User: What is the target, and where does the binder sit on it?

Advisor: It is a DUF116 domain-containing protein from a Candidatus Bathyarchaeota archaeon, possibly just one domain of it. The site runs along the target's V3 to A19, a mostly helical stretch with acidic D4 and E5 near one end and L8, L9, L11 and Y12 in the middle. V110, F114 and E117 lie alongside.

User: The target sequence is MGVDEKQLLQLYVDTKNNASKKKFATASYSERILLLPQCLHSRDCHAELKEYGYECVECGKCGIPEITHQAKKPSYKDVFIILGGCVATKILSKGKPKACLGVSCLKELVLGSFVCEKLGVAAQGIALLRDGCVETAVNWKKVNNVLRLNLTLHK

The starting design, a 79-residue minibinder, is MSKEIEKLEKEIEKLLKKAKKLIKEKKASDKEIKAYKRLQKFFEAVKKFAEKGYSDEFIIEAYKMIKRALKKLIKKVKQ

Computed backbone of the complex, before any changes:
């Protein structure tokens, strides 16, 4: 992807995030889901793929066990580790959460925001720092900060 | 270029001019100024890709999002 296209898609995602932030932060944690991409896995990951994504074995070689703990602690509805947008669409359509935080590449965030808008799901999206099939990266501090957004606590 | 795209572009240009004027007159906050600048950059980026044959559907959805965001920004700055 060229630099100009990355800028376009990042601006798209930023604008969507700003527009949906209040709705996302108003949804109770138990009505939110977290969607994580499988490409965050380490090269040595032994997670087994199931119908709605991978089941983490908590080996500790990537950030997924820790962020899953941070989402479950305030009682997020679910955390999914997914391959792509088809599974994300299934999860959102069937589960119908009030809010969703997604981590993925920019193109998938744009597609995911469209799906969320059609379903009335308040979305926040955080882009990966680099692309790849495995051992990608994300700003985990930013993920954790968005996970904890709560308008009731910040009035 | 489709007539819907041209219409949206003209509407967004008018909204950008209105927002710029209000930001100056109302002493808009730093957050409001940053939001304006981001939307201006987003509009220019979408226009650039419309010239390169990006799908009309993507361009229209991006423009609708920019238009909605500008209308909300203008309302907020007026308050």

How should I read the results?

Advisor: All structures and binding effects here come from computation, not experiment. Each design is made from the running best and compared with it.

User: Take F42→Y + S55→M. F42, in binder helix 2, rests on the target's L8, L11, Y12 and T15, while loop residue S55 has no steady contact.

Advisor: The design ranks far lower, with no reliable binding pose. Tyrosine's hydroxyl may be hard to bury in this largely nonpolar patch, but the two mutations can't be separated.

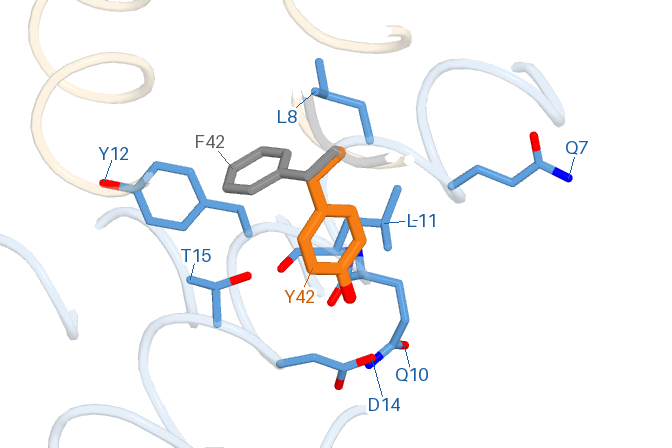
F42→Y overlaid on the earlier pose near L8, L11, Y12 and T15, with the old side chain gray, the new one orange and target residues blue. Throughout, dashed lines are the polar contacts of just the one model drawn; the text goes by what most predictions agree on, which may be fewer bonds.

User: What about K41→R + F49→Y, both in helix 2? K41 grazes the target's L11, and F49 lies against its D4, E5 and L8.

Advisor: Predicted affinity decreases. R41 brushes Q7 and L11, while Y49 keeps the old contacts and adds a hydrogen bond to the E5 backbone. The contacts don't explain the drop, though a new hydrogen bond may not repay the cost of taking a hydroxyl out of water.

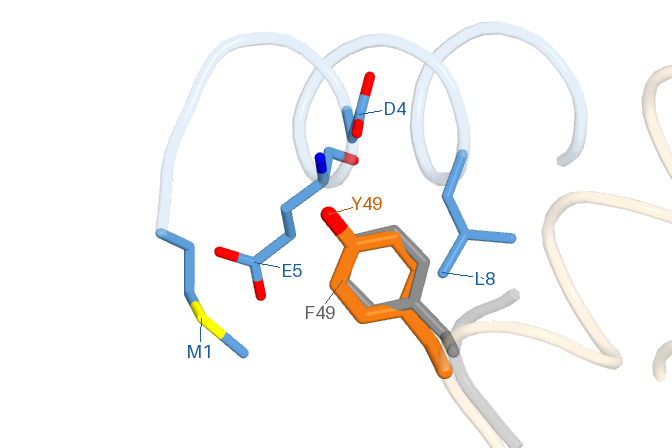
F49→Y beside the target's D4, E5 and L8.

User: And K48→R? This helix 2 lysine forms a salt bridge with the target's D4.

Advisor: It is predicted to bind far worse, and the model cannot place the binder with confidence. Arginine keeps the positive charge, so its bulkier, flat tip may be the difficulty.

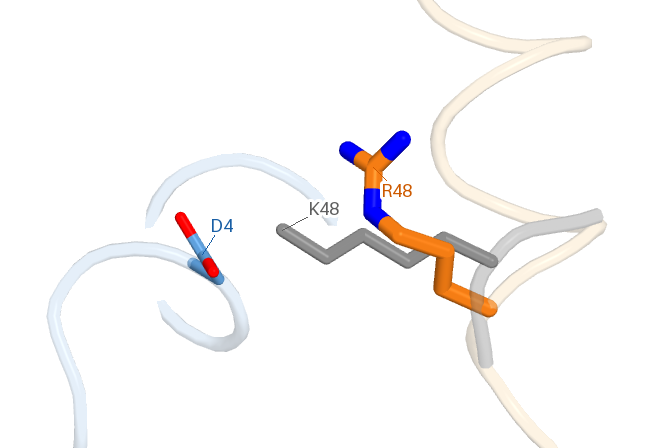
K48→R overlaid on the earlier pose near the target's D4.

User: How does F42→L + K48→N fare? It alters both the ring against the target's L11 and Y12 and the partner of D4.

Advisor: It scores far below the running best, without a dependable pose. Leucine covers less surface, and asparagine is short and uncharged, so either could be responsible.

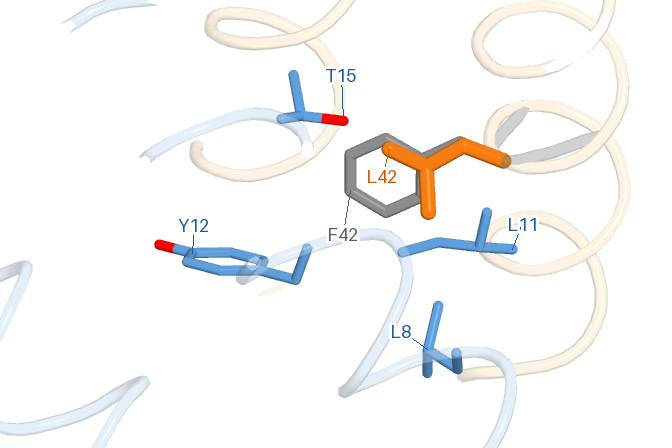
F42→L overlaid on the earlier pose among L8, L11, Y12 and T15.

User: Consider A45→N + F49→Y. A45, in helix 2, touches the target's L8, as F49 does.

Advisor: This is expected to be a far weaker binder, and its placement is uncertain. Y49 still allowed a pose when paired with R41, which casts suspicion on asparagine: it may be too large and polar beside L8.

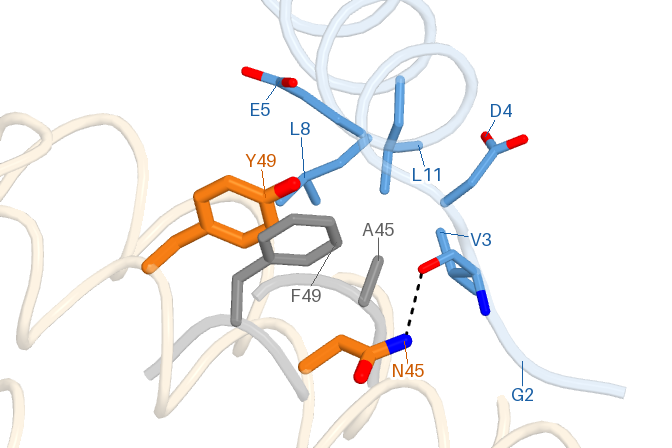
A45→N + F49→Y near the target's V3, D4, E5, L8 and L11.

User: What does F42→L do alone, at the contact with the target's L8, L11, Y12 and T15?

Advisor: Predicted affinity falls sharply, and no convincing pose emerges. Being hydrophobic is evidently not enough here. Leucine probably cannot span those residues as a broad, flat ring does.

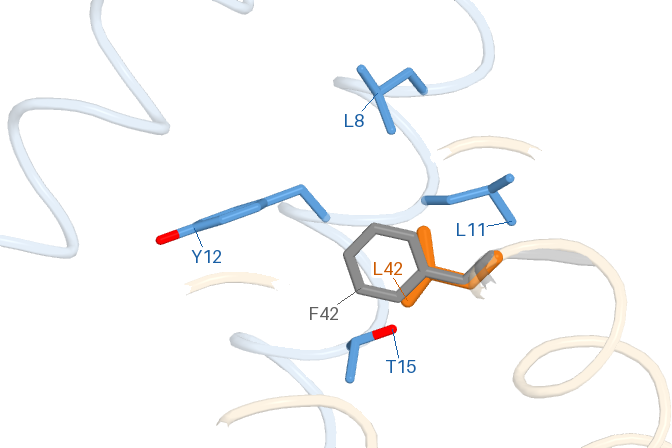
F42→L overlaid on the earlier pose beside L8, L11, Y12 and T15.

User: How about F42→N + K48→R, at that same patch and the D4 salt bridge?

Advisor: The pair ranks far lower, again with no trustworthy pose. A small amide seems ill suited to the patch, but K48→R causes a large drop by itself, so this says little about asparagine.

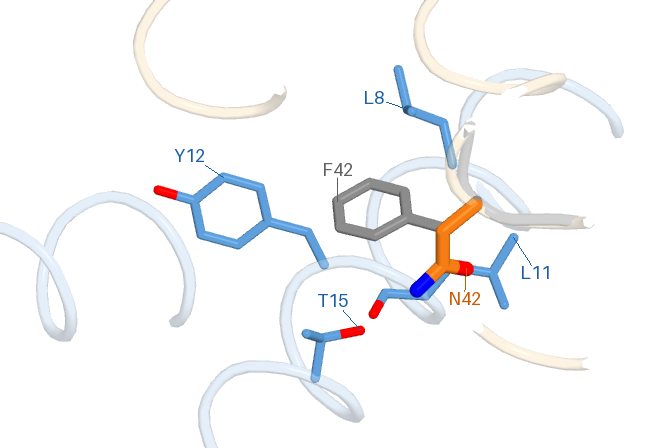
F42→N overlaid on the earlier pose facing L8, L11, Y12 and T15.

User: Next is K41→R + E57→Q. K41 only skims the target's L11, and E57, in helix 3, has no steady contact.

Advisor: This design is predicted to bind far better and becomes the running best. R41 still only skims L11, but Q57 now lies against the target's F114. A neutral amide plausibly settles on an aromatic ring more easily than a carboxylate does, though this pair alone cannot assign the credit.

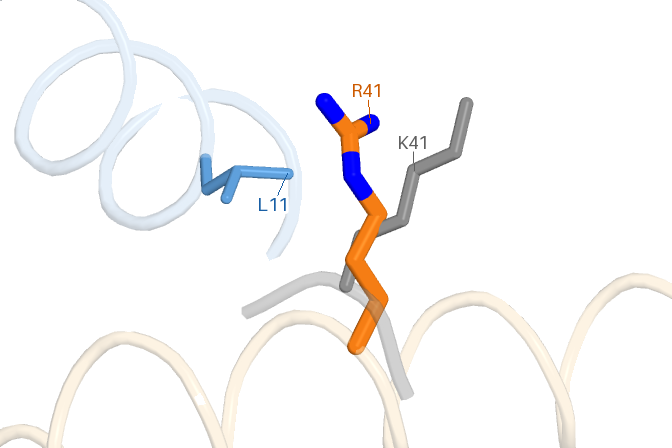
K41→R beside the target's L11.

User: What happens with A69→E? This helix 3 alanine makes no lasting contact with the target.

Advisor: Predicted affinity increases, so E69 joins R41 and Q57 in the running best. It reaches the target's A19, and the longer side chain probably extends the interface at its rim, where the charge can stay in water.

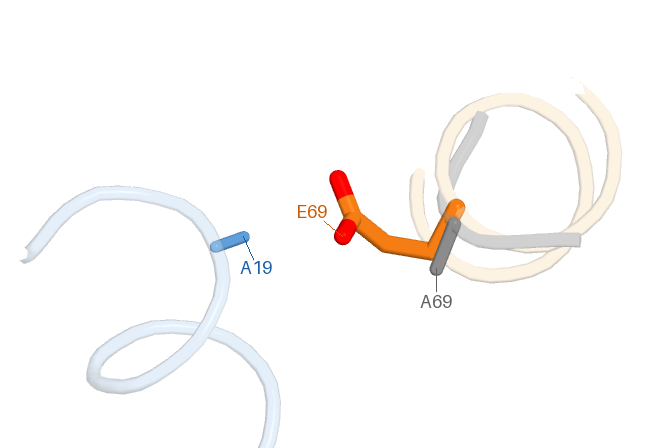
A69→E beside the target's A19.

User: Take F42→A + F58→L. F42 now contacts the target's L11, Y12 and T15, and F58, in helix 3, sits among its L8, L9, Y12, V110 and F114.

Advisor: The design scores far below the running best and has no reliable pose. Removing both rings likely leaves hollows in the middle of the interface.

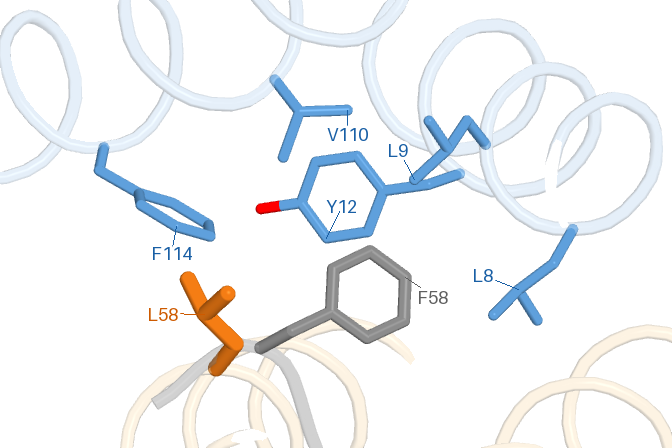
F58→L overlaid on the earlier pose among L8, L9, Y12, V110 and F114.

User: And F42→H + A62→L? A62 is in helix 3 and, like F42, touches the target's Y12.

Advisor: A far weaker binder is expected, with no settled placement. Histidine is smaller and more polar than phenylalanine, and leucine may crowd Y12 where alanine fits. Their effects can't be told apart.

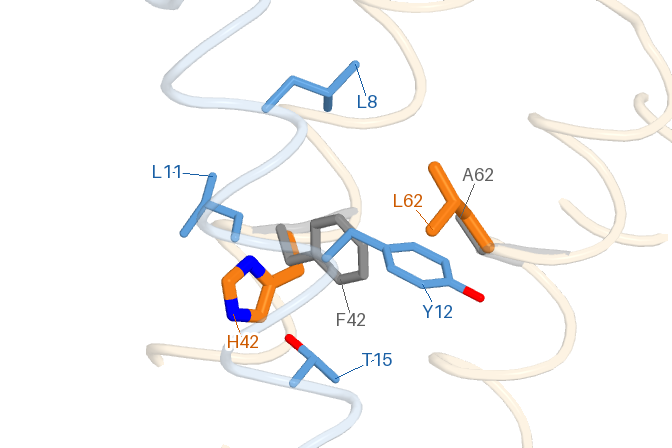
F42→H + A62→L overlaid on the earlier pose near L8, L11, Y12 and T15.

User: What about E61→L? This helix 3 glutamate leans on the target's F114.

Advisor: It ranks lower. L61 still touches F114, but the binder's Q57 no longer does. Branched leucine may get in the way of its neighbor one helical turn away, cancelling any benefit from a greasier side chain.

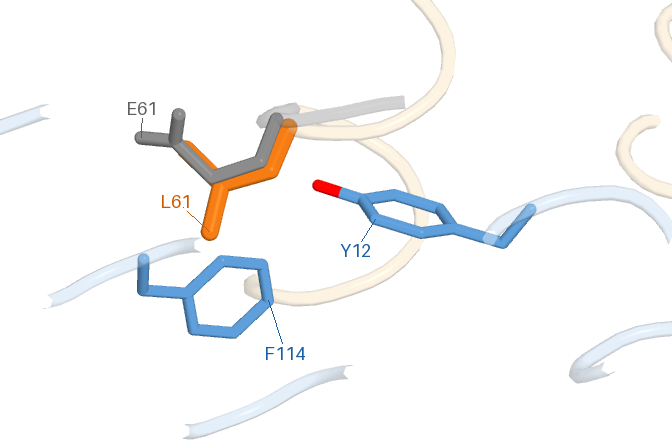
E61→L near the target's Y12 and F114.

User: How does F42→Y + F58→H do? The two original rings both contact the target's Y12, and F58 also reaches V110 and F114.

Advisor: It is predicted to bind far worse, and the pose is uncertain. Both replacements are aromatic but bring polar atoms, which these mostly nonpolar surfaces may not accommodate.

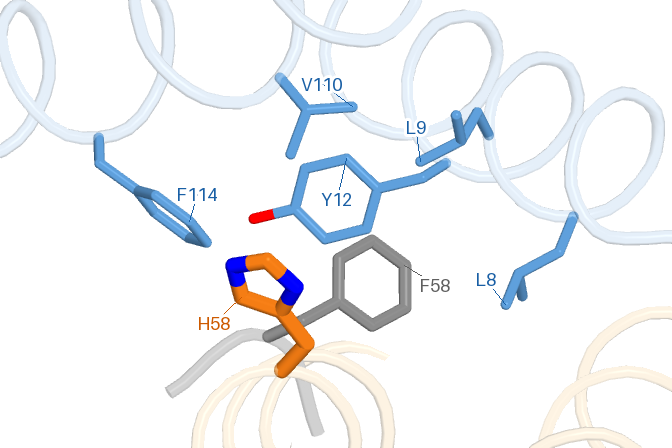
F58→H among the target's L8, L9, Y12, V110 and F114.

User: Consider R38→P + F58→Q. R38, in helix 2, just grazes the target's N18, while F58 fills the hydrophobic cluster around L9 and V110.

Advisor: Predicted affinity drops steeply, with no credible pose. Proline can disrupt a helix, and glutamine puts a polar group where the ring was. Either might be enough.

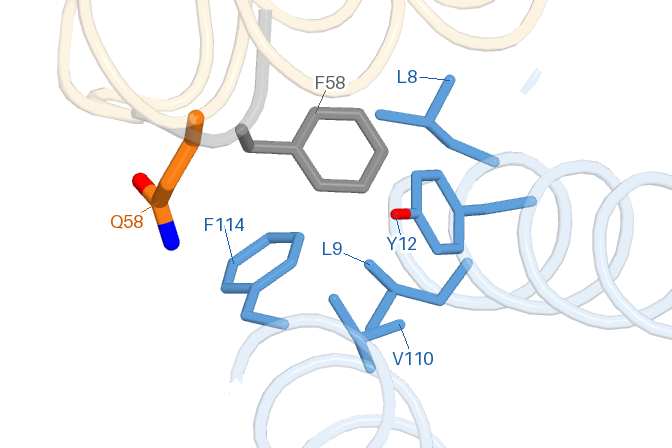
F58→Q overlaid on the earlier pose among L8, L9, Y12, V110 and F114.

User: And R38→E + F49→A? R38 has that faint contact with N18, and F49 now covers the target's V3, D4, E5 and L8.

Advisor: This scores below the running best. E38 has no steady contact and A49 hardly reaches L8, while the binder's loop residue Y54 loses its hydrogen bond and packing with E5. The F49 ring probably holds this end of the interface together, although the charge reversal may also contribute.

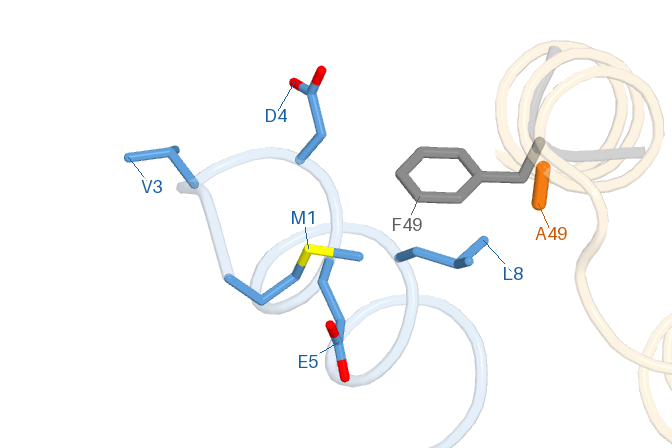
F49→A near the target's V3, D4, E5 and L8.

User: What does Q57→E do? Q57 rests on the target's F114, and this restores the starting residue.

Advisor: The design ranks far lower, and E57 makes no steady contact. Because R41 stays in place, this isolates position 57 and suggests that glutamine drove much of the earlier gain. A negative charge probably sits poorly by the F114 ring, with the target's E117 also in the vicinity.

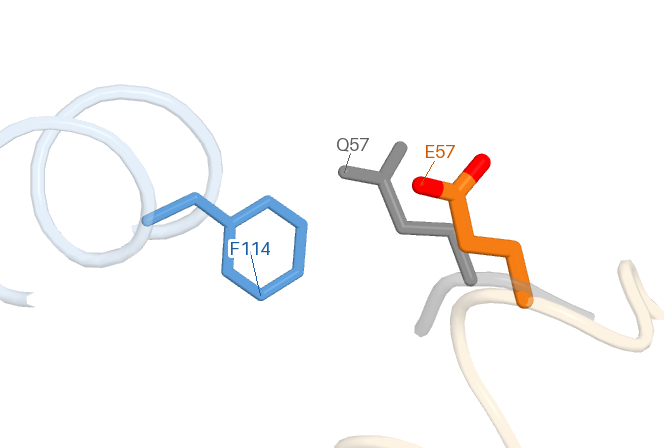
Q57→E beside the target's F114.

User: How about E61→R, at the neighboring contact with the target's F114?

Advisor: Predicted affinity is about the same, so E61 stays. R61 keeps the F114 contact and adds a salt bridge to the target's E117, but exposed salt bridges often yield little. Taken with the leucine result, the position seems to suit a flexible, polar-tipped side chain of either charge.

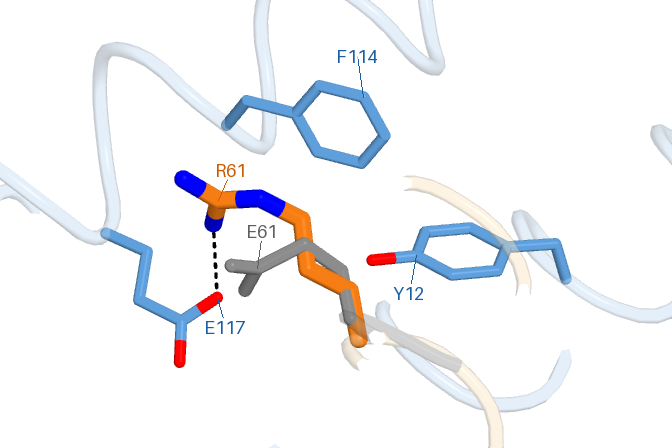
E61→R near the target's Y12, F114 and E117.

User: And F58→V, replacing the ring that contacts the target's L8, L9, Y12, V110 and F114?

Advisor: It is expected to be a far weaker binder, with no dependable pose. This mutation isolates F58. Valine is probably too short to bridge the two parts of the site, and it also suits helices less well.

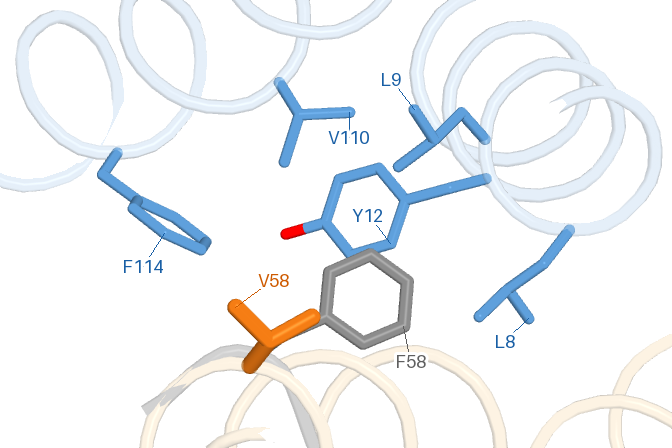
F58→V among the target's L8, L9, Y12, V110 and F114.

User: Which design is best overall?

Advisor: The one carrying K41→R + E57→Q + A69→E. It ranks far higher than the start, and its interface is predicted with confidence.

Its sequence is MSKEIEKLEKEIEKLLKKAKKLIKEKKASDKEIKAYKRLQRFFEAVKKFAEKGYSDQFIIEAYKMIKRELKKLIKKVKQ

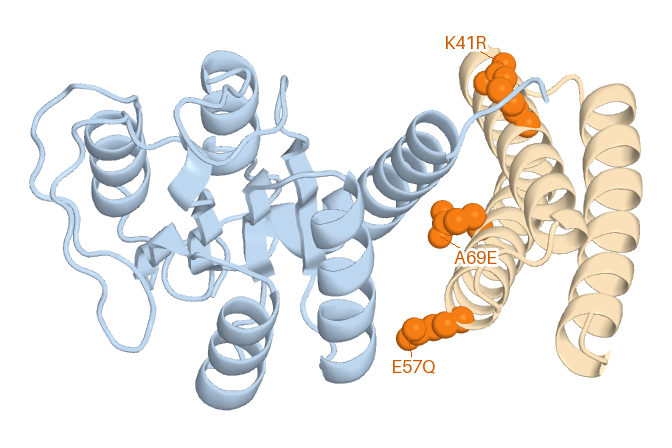
The final complex, with the target pale blue, the binder pale orange and the side chains that differ from the start as orange spheres.

User: So what does this target want from a binder?

Advisor: The predictions favor phenylalanine at binder positions 42 and 58, the first against the target's L11, Y12 and T15, the second among its L8, L9, Y12, V110 and F114. F49 and Y54 cover the end around E5, and M65 lies across Y12, T15 and K16. Alanine seems to suit the close fits at 45 and 62, though each was changed only alongside another mutation.

At the rim, they favor neutral glutamine at 57 against F114, a flexible charged residue at 61, and glutamate at 69 reaching A19. The binder's R68 pairs with the target's E117, while the value of R41 remains unclear.

The predictions argue against smaller or more polar replacements for the two central rings, glutamate at 57 and leucine at 61. Arginine at 48 also fares badly in the starting design, although K48's salt bridge is absent from the final model. An added hydrogen bond or salt bridge is no guarantee of better predicted binding.